How does a small helical protein hold on to a surface where oily and charged groups lie side by side? Our target, a transposase from Bacteroidota, posed that problem with a largely helical site of aromatic rings, small polar side chains and lysines. A binder has to cover the nonpolar parts without stranding the charges.

The target sequence was: MSYIQSLHHIIIRTKHSKKVLPNEHSEELYRYITGYIKNKKSFLYRINGMPDHIHILVGIHSTISLADFVKELKTSANPWIKSSGKFPQFTSWGAKYGAFTIRYQEKDSLIEYIKNQREHHKTESFEEEYRRLIEENGIVIDEQYFLRD

The starting minibinder, 93 residues long, was: SKRDWEIMLAFAELYRKLKRQFREAGRPLTIQDFLRETFGDDDLEDFTRNYLKFVRNFDAAGGLERMAAALGGEKRADFLELVRQTKEEMAKR

Structure prediction before any mutation:
């Protein structure tokens, strides 16, 4: 038996960062995504977001690559979002995503951060948040492509 | 699985919605139009491969036949057209 913990903080955003996922139906969307994660034998720790982006803290099953996990999440979510009538302005997701591994002992702190997204964004924009998280994870931002679709 | 059923049904419902929209614009809905409208232009080929893989697996589990049997009228007809076009796209690859 292998001892594996593959925790990812994943951030996906709407195309052009448009505010097209209104809070009114957001819990239904999060429940739909939760079902996808469970179907992939993965473990959701927390999902929450704003009308323009979603944070997911997930333990990804060791047989699934990060790239496949995110692409298949978007593949399964898009037809539901677009057919439901609940998000009439949604077109597609933004071109890129953020994904950062975390240590298990950081899990509870990050869960609280994700839970409080609406309060957090009273003082920090998504662009400010995303830039900060990318840089904190040692990634140099190429301004030519940052938040570009 | 129950999740796979829900996903396939969502594709079918979106197909019907887009077909109506394209008809109002005087255009037939092609499988290429369907895929572009569903996923957008970014990484469309990757999303297309994932869609085809999903449908192939769903079909292998008998899901397409069961869904066709569960649908009636225009819903069934539109579903079967989506399946036909999807299988044609599979055959090209």
């Amino acid at each position: 038996m292998s001892y594996i913990q593959s925790l990812h903080h994943i951030i996906i955003r709407t195309k052009h960062s448009k505010k097209v996922l209104p809070n009114e139906h957001s819990e239904e969307l999060y429940r739909y995504i939760t079902g996808y994660i469970k179907n992939k034998k993965s473990f959701l720790y927390r999902i929450n977001g704003m009308p323009d982006h979603i944070h997911i803290l997930v333990g990804i099953h060791s047989t699934i690559s990060l790239a496949d996990f995110v692409k298949e999440l978007k593949t399964s979510a898009n037809p539901w979002i677009k057919s439901s009538g609940k998000f009439p302005q949604f077109t597609s997701w933004g071109a890129k995503y953020g994904a950062f591994t975390i240590r298990y002992q950081e899990k509870d702190s990050l869960i609280e951060y994700i839970k409080n997204q609406r309060e957090h964004h009273k003082t920090e924009s998504f662009e400010e948040e995303y830039r900060r998280l990318i840089e904190e994870n040692g990634i140099v931002i190429d301004e030519q492509y940052f938040l570009r679709d | 699985s129950k999740r796979d059923w829900e996903i396939m049904l969502a594709f079918a419902e979106l197909y019907r919605k887009l077909k109506r929209q394209f008809r109002e614009a005087g255009r037939p809905l092609t499988i290429q139009d369907f895929l572009r409208e569903t996923f957008g232009d970014d990484d469309l080929e990757d999303f297309t491969r994932n869609y085809l893989k999903f449908v192939r697996n769903f079909d292998a589990a008998g899901g397409l036949e069961r869904m066709a049997a569960a649908l009636g009228g225009e819903k069934r007809a539109d579903f079967l057209e989506l399946v036909r076009q999807t299988k044609e796209e599979m055959a090209k690859r």

Every structure here was predicted, and every verdict on binding was computed from those structures rather than measured.

At the outset, the binder's first helix ran from target Y32 and N39 past P79 to K82. Binder F39 and F47, on the second and third helices, flanked target T75, while nearby aspartates paired with target K15 and K71. At each step a script mutated the best binder so far, which I'll call the template.

We began with R3V+F39I, which produced much weaker predicted binding. Valine kept target G35 and N39 but fell short of Y32, and isoleucine only grazed target N78 and S92, where phenylalanine had rested on T75 and N78. The salt bridge from binder D42 to target K15 also went. Both shorter, branched side chains probably lacked reach, though their effects could not be separated.

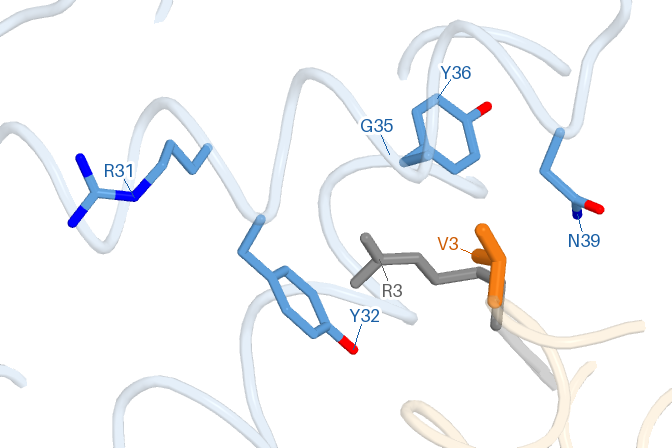
R3V beside target Y32, G35 and N39, with the old side chain gray, the new one orange and target residues blue. Each close-up shows one of several predicted models, with close polar atoms joined by dashes; the discussion ignores those that don't recur across predictions.

With K17E+D46E, the binder's engagement with the target was expected to be severely impaired. Binder K17 had donated a hydrogen bond to the backbone of target K82, a role glutamate could not fill. E46 kept the packing and salt bridge with target K71, so suspicion fell mainly on position 17.

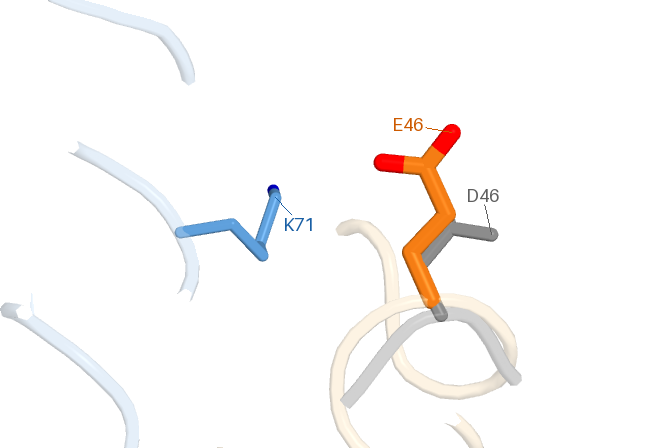
D46E beside target K71.

For S1D+N50E, modelled binding deteriorated relative to the template. Position 1 brushed target N39 before and after. E50 still lay against target T75 and reached K71, but brought its negative charge close to target D68 and E72, and binder F47 slipped off T75. Repulsion was a plausible contributor.

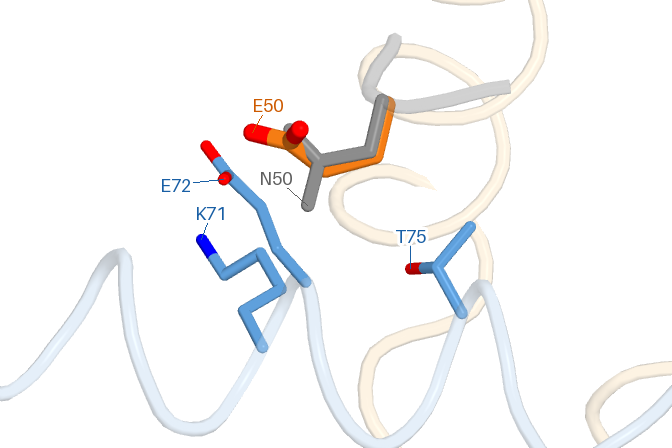
N50E among target K71, E72 and T75.

F39M+D43M was predicted to be highly detrimental. M39 held target N78 but lost T75, and M43 traded a salt bridge with target K71 for a glancing touch on A95. Binder F47 also left target K71 and K74. Flexible methionines apparently made poor substitutes for a flat ring and a charge.

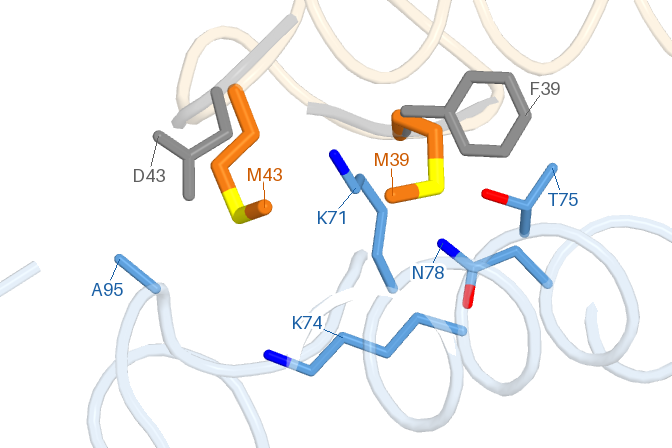
F39M+D43M with target K71, T75, N78 and A95.

What E6L+E24A produced was tighter predicted binding, and it became the template. Binder E6 had only skimmed target Y32, and neither new residue made a lasting contact. Binder R3 even lost target Y32, and binder F47 lost target T75. The contacts did not explain this gain, although both new residues generally favor helices.

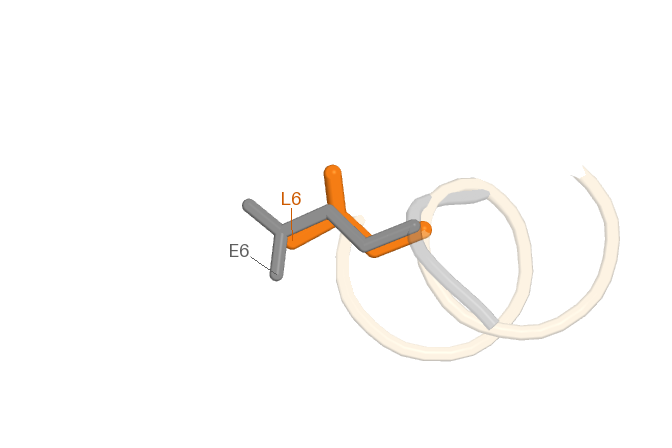
E6L, with no target residue close enough to be drawn.

Once the binder took on R3M+I31L, its engagement was expected to be enhanced, and this pair was carried forward too. Arginine had been lying against target G35 and N39, and methionine extended that patch to Y32 and Y36. An uncharged, pliable chain plausibly suited those aromatic rings. Position 31 stayed off the interface, but binder F47 regained target T75, so I can't credit methionine alone.

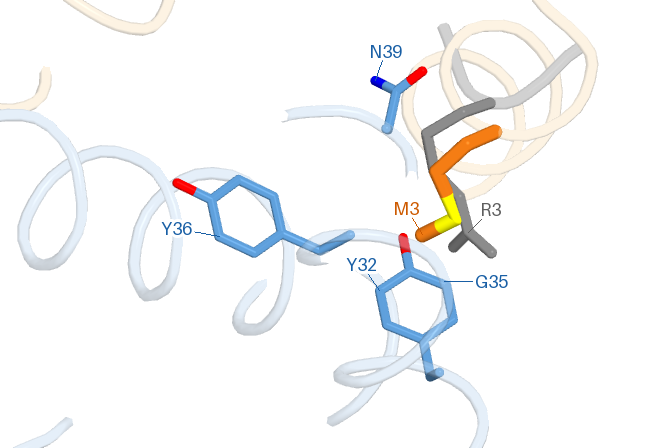
R3M against target Y32, G35, Y36 and N39.

Next came A10L+F47K, and computed binding deteriorated sharply. Leucine touched target P79 and W80 as alanine had, but binder L14 lost target P79 and S83, perhaps through crowding. K47 gave up all of phenylalanine's packing on target K71, K74 and T75. A ring can lie along the hydrocarbon stems of lysines, whereas another lysine risks repelling their tips.

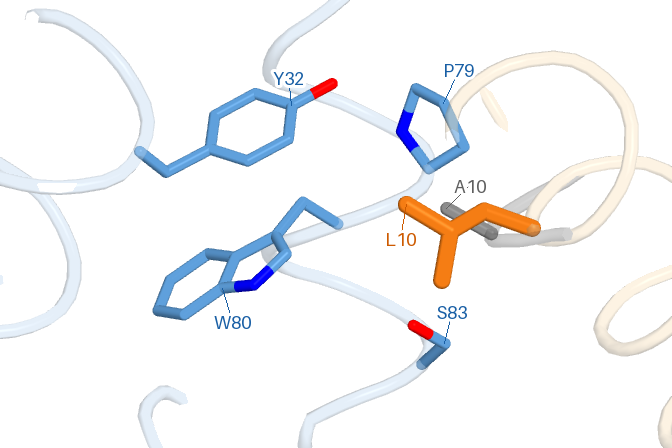
A10L near target Y32, P79, W80 and S83.

I7M+L14Y was likely about neutral for binding, and the template stayed. Methionine sat on target S76 just as isoleucine had. Tyrosine kept target K82 and S83 while letting go of P79, suggesting some latitude at position 14.

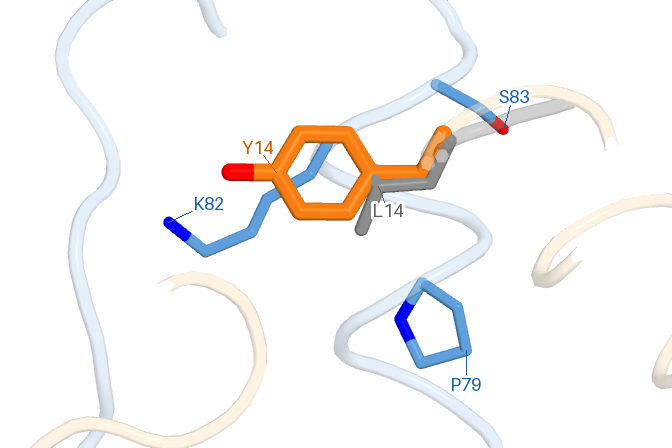
L14Y beside target P79, K82 and S83.

F47I+N50E yielded far weaker binding in the model. Isoleucine retained none of the ring's contacts, so hydrophobicity alone seemed insufficient at position 47. E50 gained a salt bridge with target K71, but surrendered asparagine's hydrogen bond to target T75 and again approached the like-charged E72.

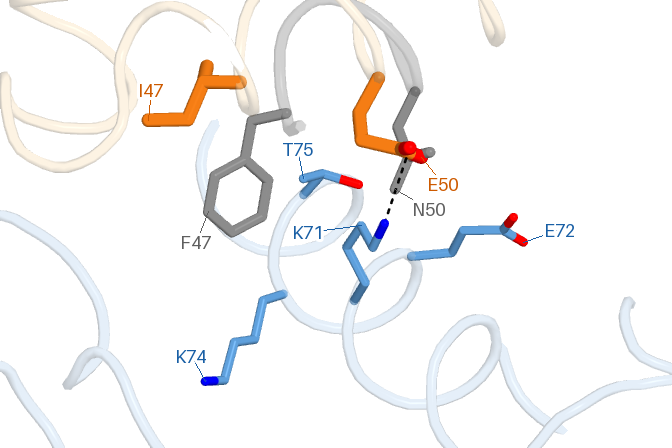
F47I+N50E facing target K71, E72, K74 and T75.

With E37L+F47S, the predicted hold on the target was badly impaired. Position 37 bonded to target K82 through its backbone, and leucine preserved that bond. Little serine, however, only just reached target T75, and binder D43 lost its salt bridge with target K71. The missing ring was again the likelier cause.

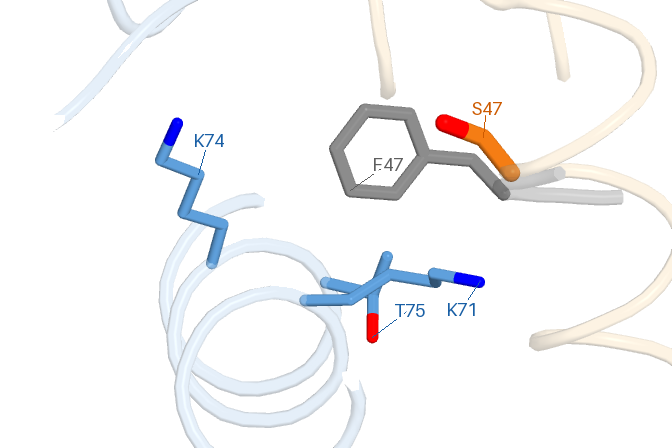
F47S opposite target K71, K74 and T75.

For I7K+D42L, modelled binding fell steeply. K7 kept target S76 and added T75. L42 stayed on target A95 and removed a like-charge encounter with D149, but forfeited the salt bridge with K15. Binder D43 and K53 also lost their bridges to target K71 and E72, respectively. The ion pairs seemingly outweighed the repulsion relieved.

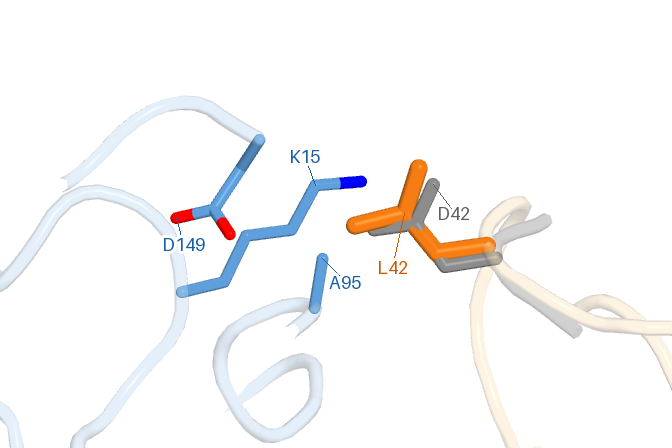
D42L among target K15, A95 and D149.

S1Q+F39W was predicted to make little difference and was not adopted. Tryptophan preserved the packing on target T75 and N78 and added hydrogen bonding to the backbone of K74 and T75. Glutamine lost serine's hydrogen bond to target N39, and binder K53 parted from target E72. Gains and losses may have cancelled, but position 39 appeared to accept a larger ring.

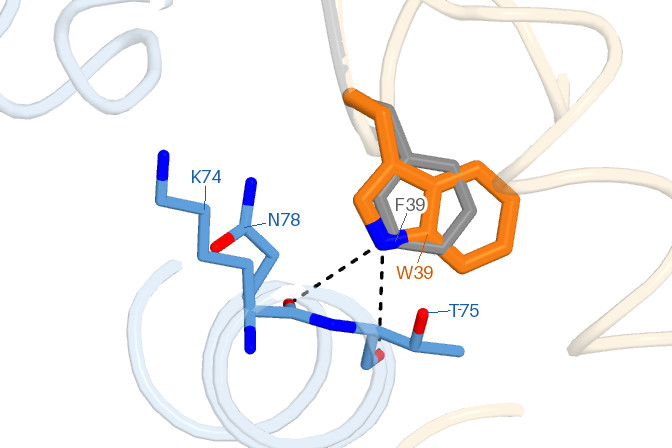
F39W against target K74, T75 and N78.

What F11M+E37T gave was weaker computed binding. Methionine still met target P79, though without the aromatic face that prolines often stack against. T37 lost the backbone hydrogen bond to target K82, perhaps because threonine sits less comfortably in a helix. Binder D46 also lost its salt bridge with target K71, and binder N50 its hydrogen bond to target T75.

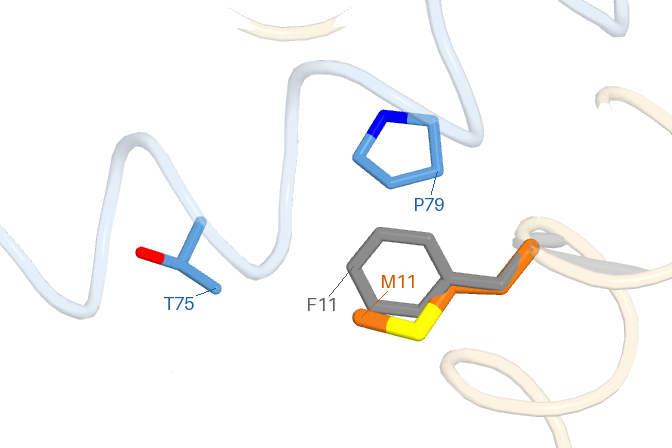
F11M near target T75 and P79.

If the binder took on M3L+I7T, its engagement was expected to be roughly preserved, so the template stood. Leucine covered the same patch as methionine, target Y32, G35, Y36 and N39. Threonine exchanged isoleucine's packing on target S76 for hydrogen bonds to Y32 and S76, apparently a fair trade beside those hydroxyl groups.

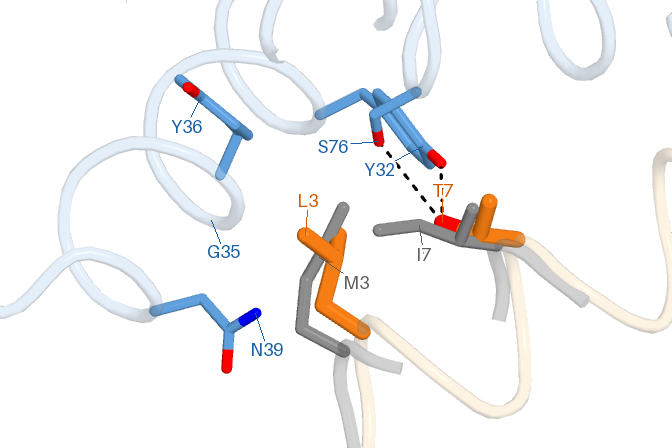
M3L+I7T with target Y32, G35, Y36, N39 and S76.

For L14F+E37Q, predicted binding persisted essentially unchanged, and so did the template. Phenylalanine, like tyrosine before it, kept target K82 and S83 but not P79. Glutamine maintained the backbone hydrogen bond to target K82, suggesting that position 37 did not need its charge.

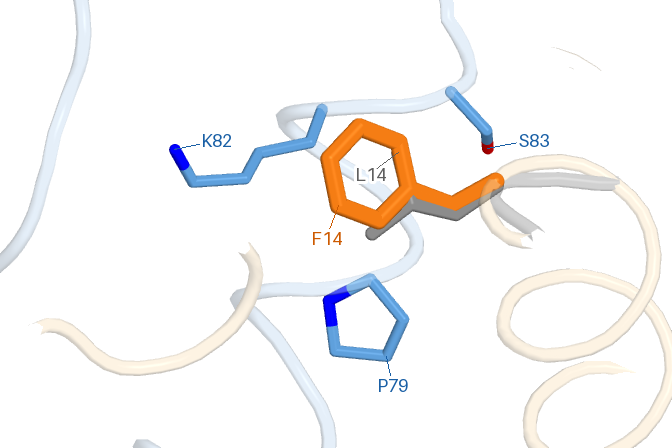
L14F beside target P79, K82 and S83.

I7F+F11L was likely very detrimental to binding. F7 spread from target S76 onto T75 and P79, while L11 stayed on P79. Yet binder D4 lost its hydrogen bond to target N39, and binder L14 and D42 lost target S83 and A95, respectively. The bulky ring at 7 may have shifted the helix, or the ring at 11 may have been missed.

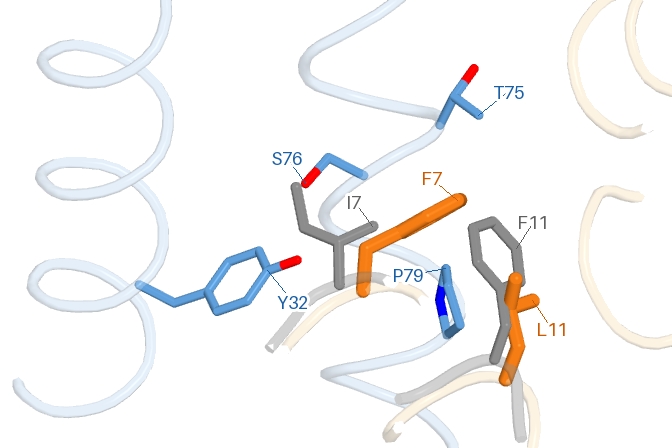
I7F+F11L near target Y32, T75, S76 and P79.

The best design therefore carried R3M+E6L+E24A+I31L. It was predicted to bind far better than the starting design, with a confidently modelled interface.

Its sequence was: SKMDWLIMLAFAELYRKLKRQFRAAGRPLTLQDFLRETFGDDDLEDFTRNYLKFVRNFDAAGGLERMAAALGGEKRADFLELVRQTKEEMAKR

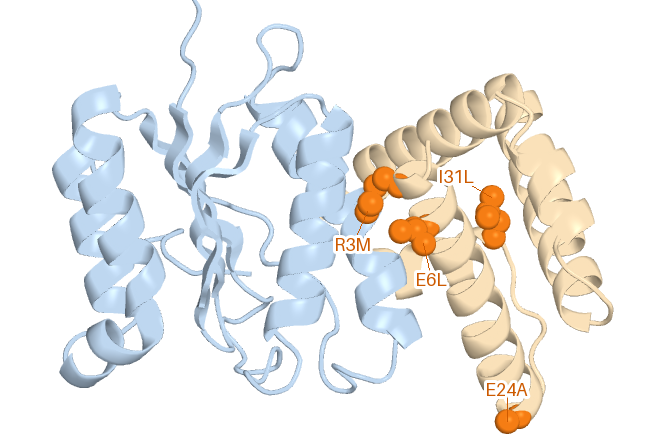
The final complex, with the target pale blue, the binder pale orange and the side chains that differ from the start as orange spheres.

So what did this target want? Mutations always came in pairs, so these are inferences. The predictions favored methionine or leucine at binder position 3, over target Y32 and Y36, and aromatic rings on either side of target T75: phenylalanine or tryptophan at binder 39, and phenylalanine at 47. They also favored keeping binder F11 and a small residue at 10 against target P79. Binder position 7 tolerated isoleucine, methionine or threonine, and 14 took leucine or an aromatic ring.

Around that core, the predictions favored matched polar partners: binder D42 for target K15, binder D43 and D46 for target K71, binder K17 and the backbone of 37 for target K82, and a neutral binder N50 for target T75. They argued against glutamate at binder 17 or 50, lysine or phenylalanine at 7, and nonpolar replacements for D42 or D43. Most consistently, they argued against giving up the rings at binder positions 11, 39 and 47.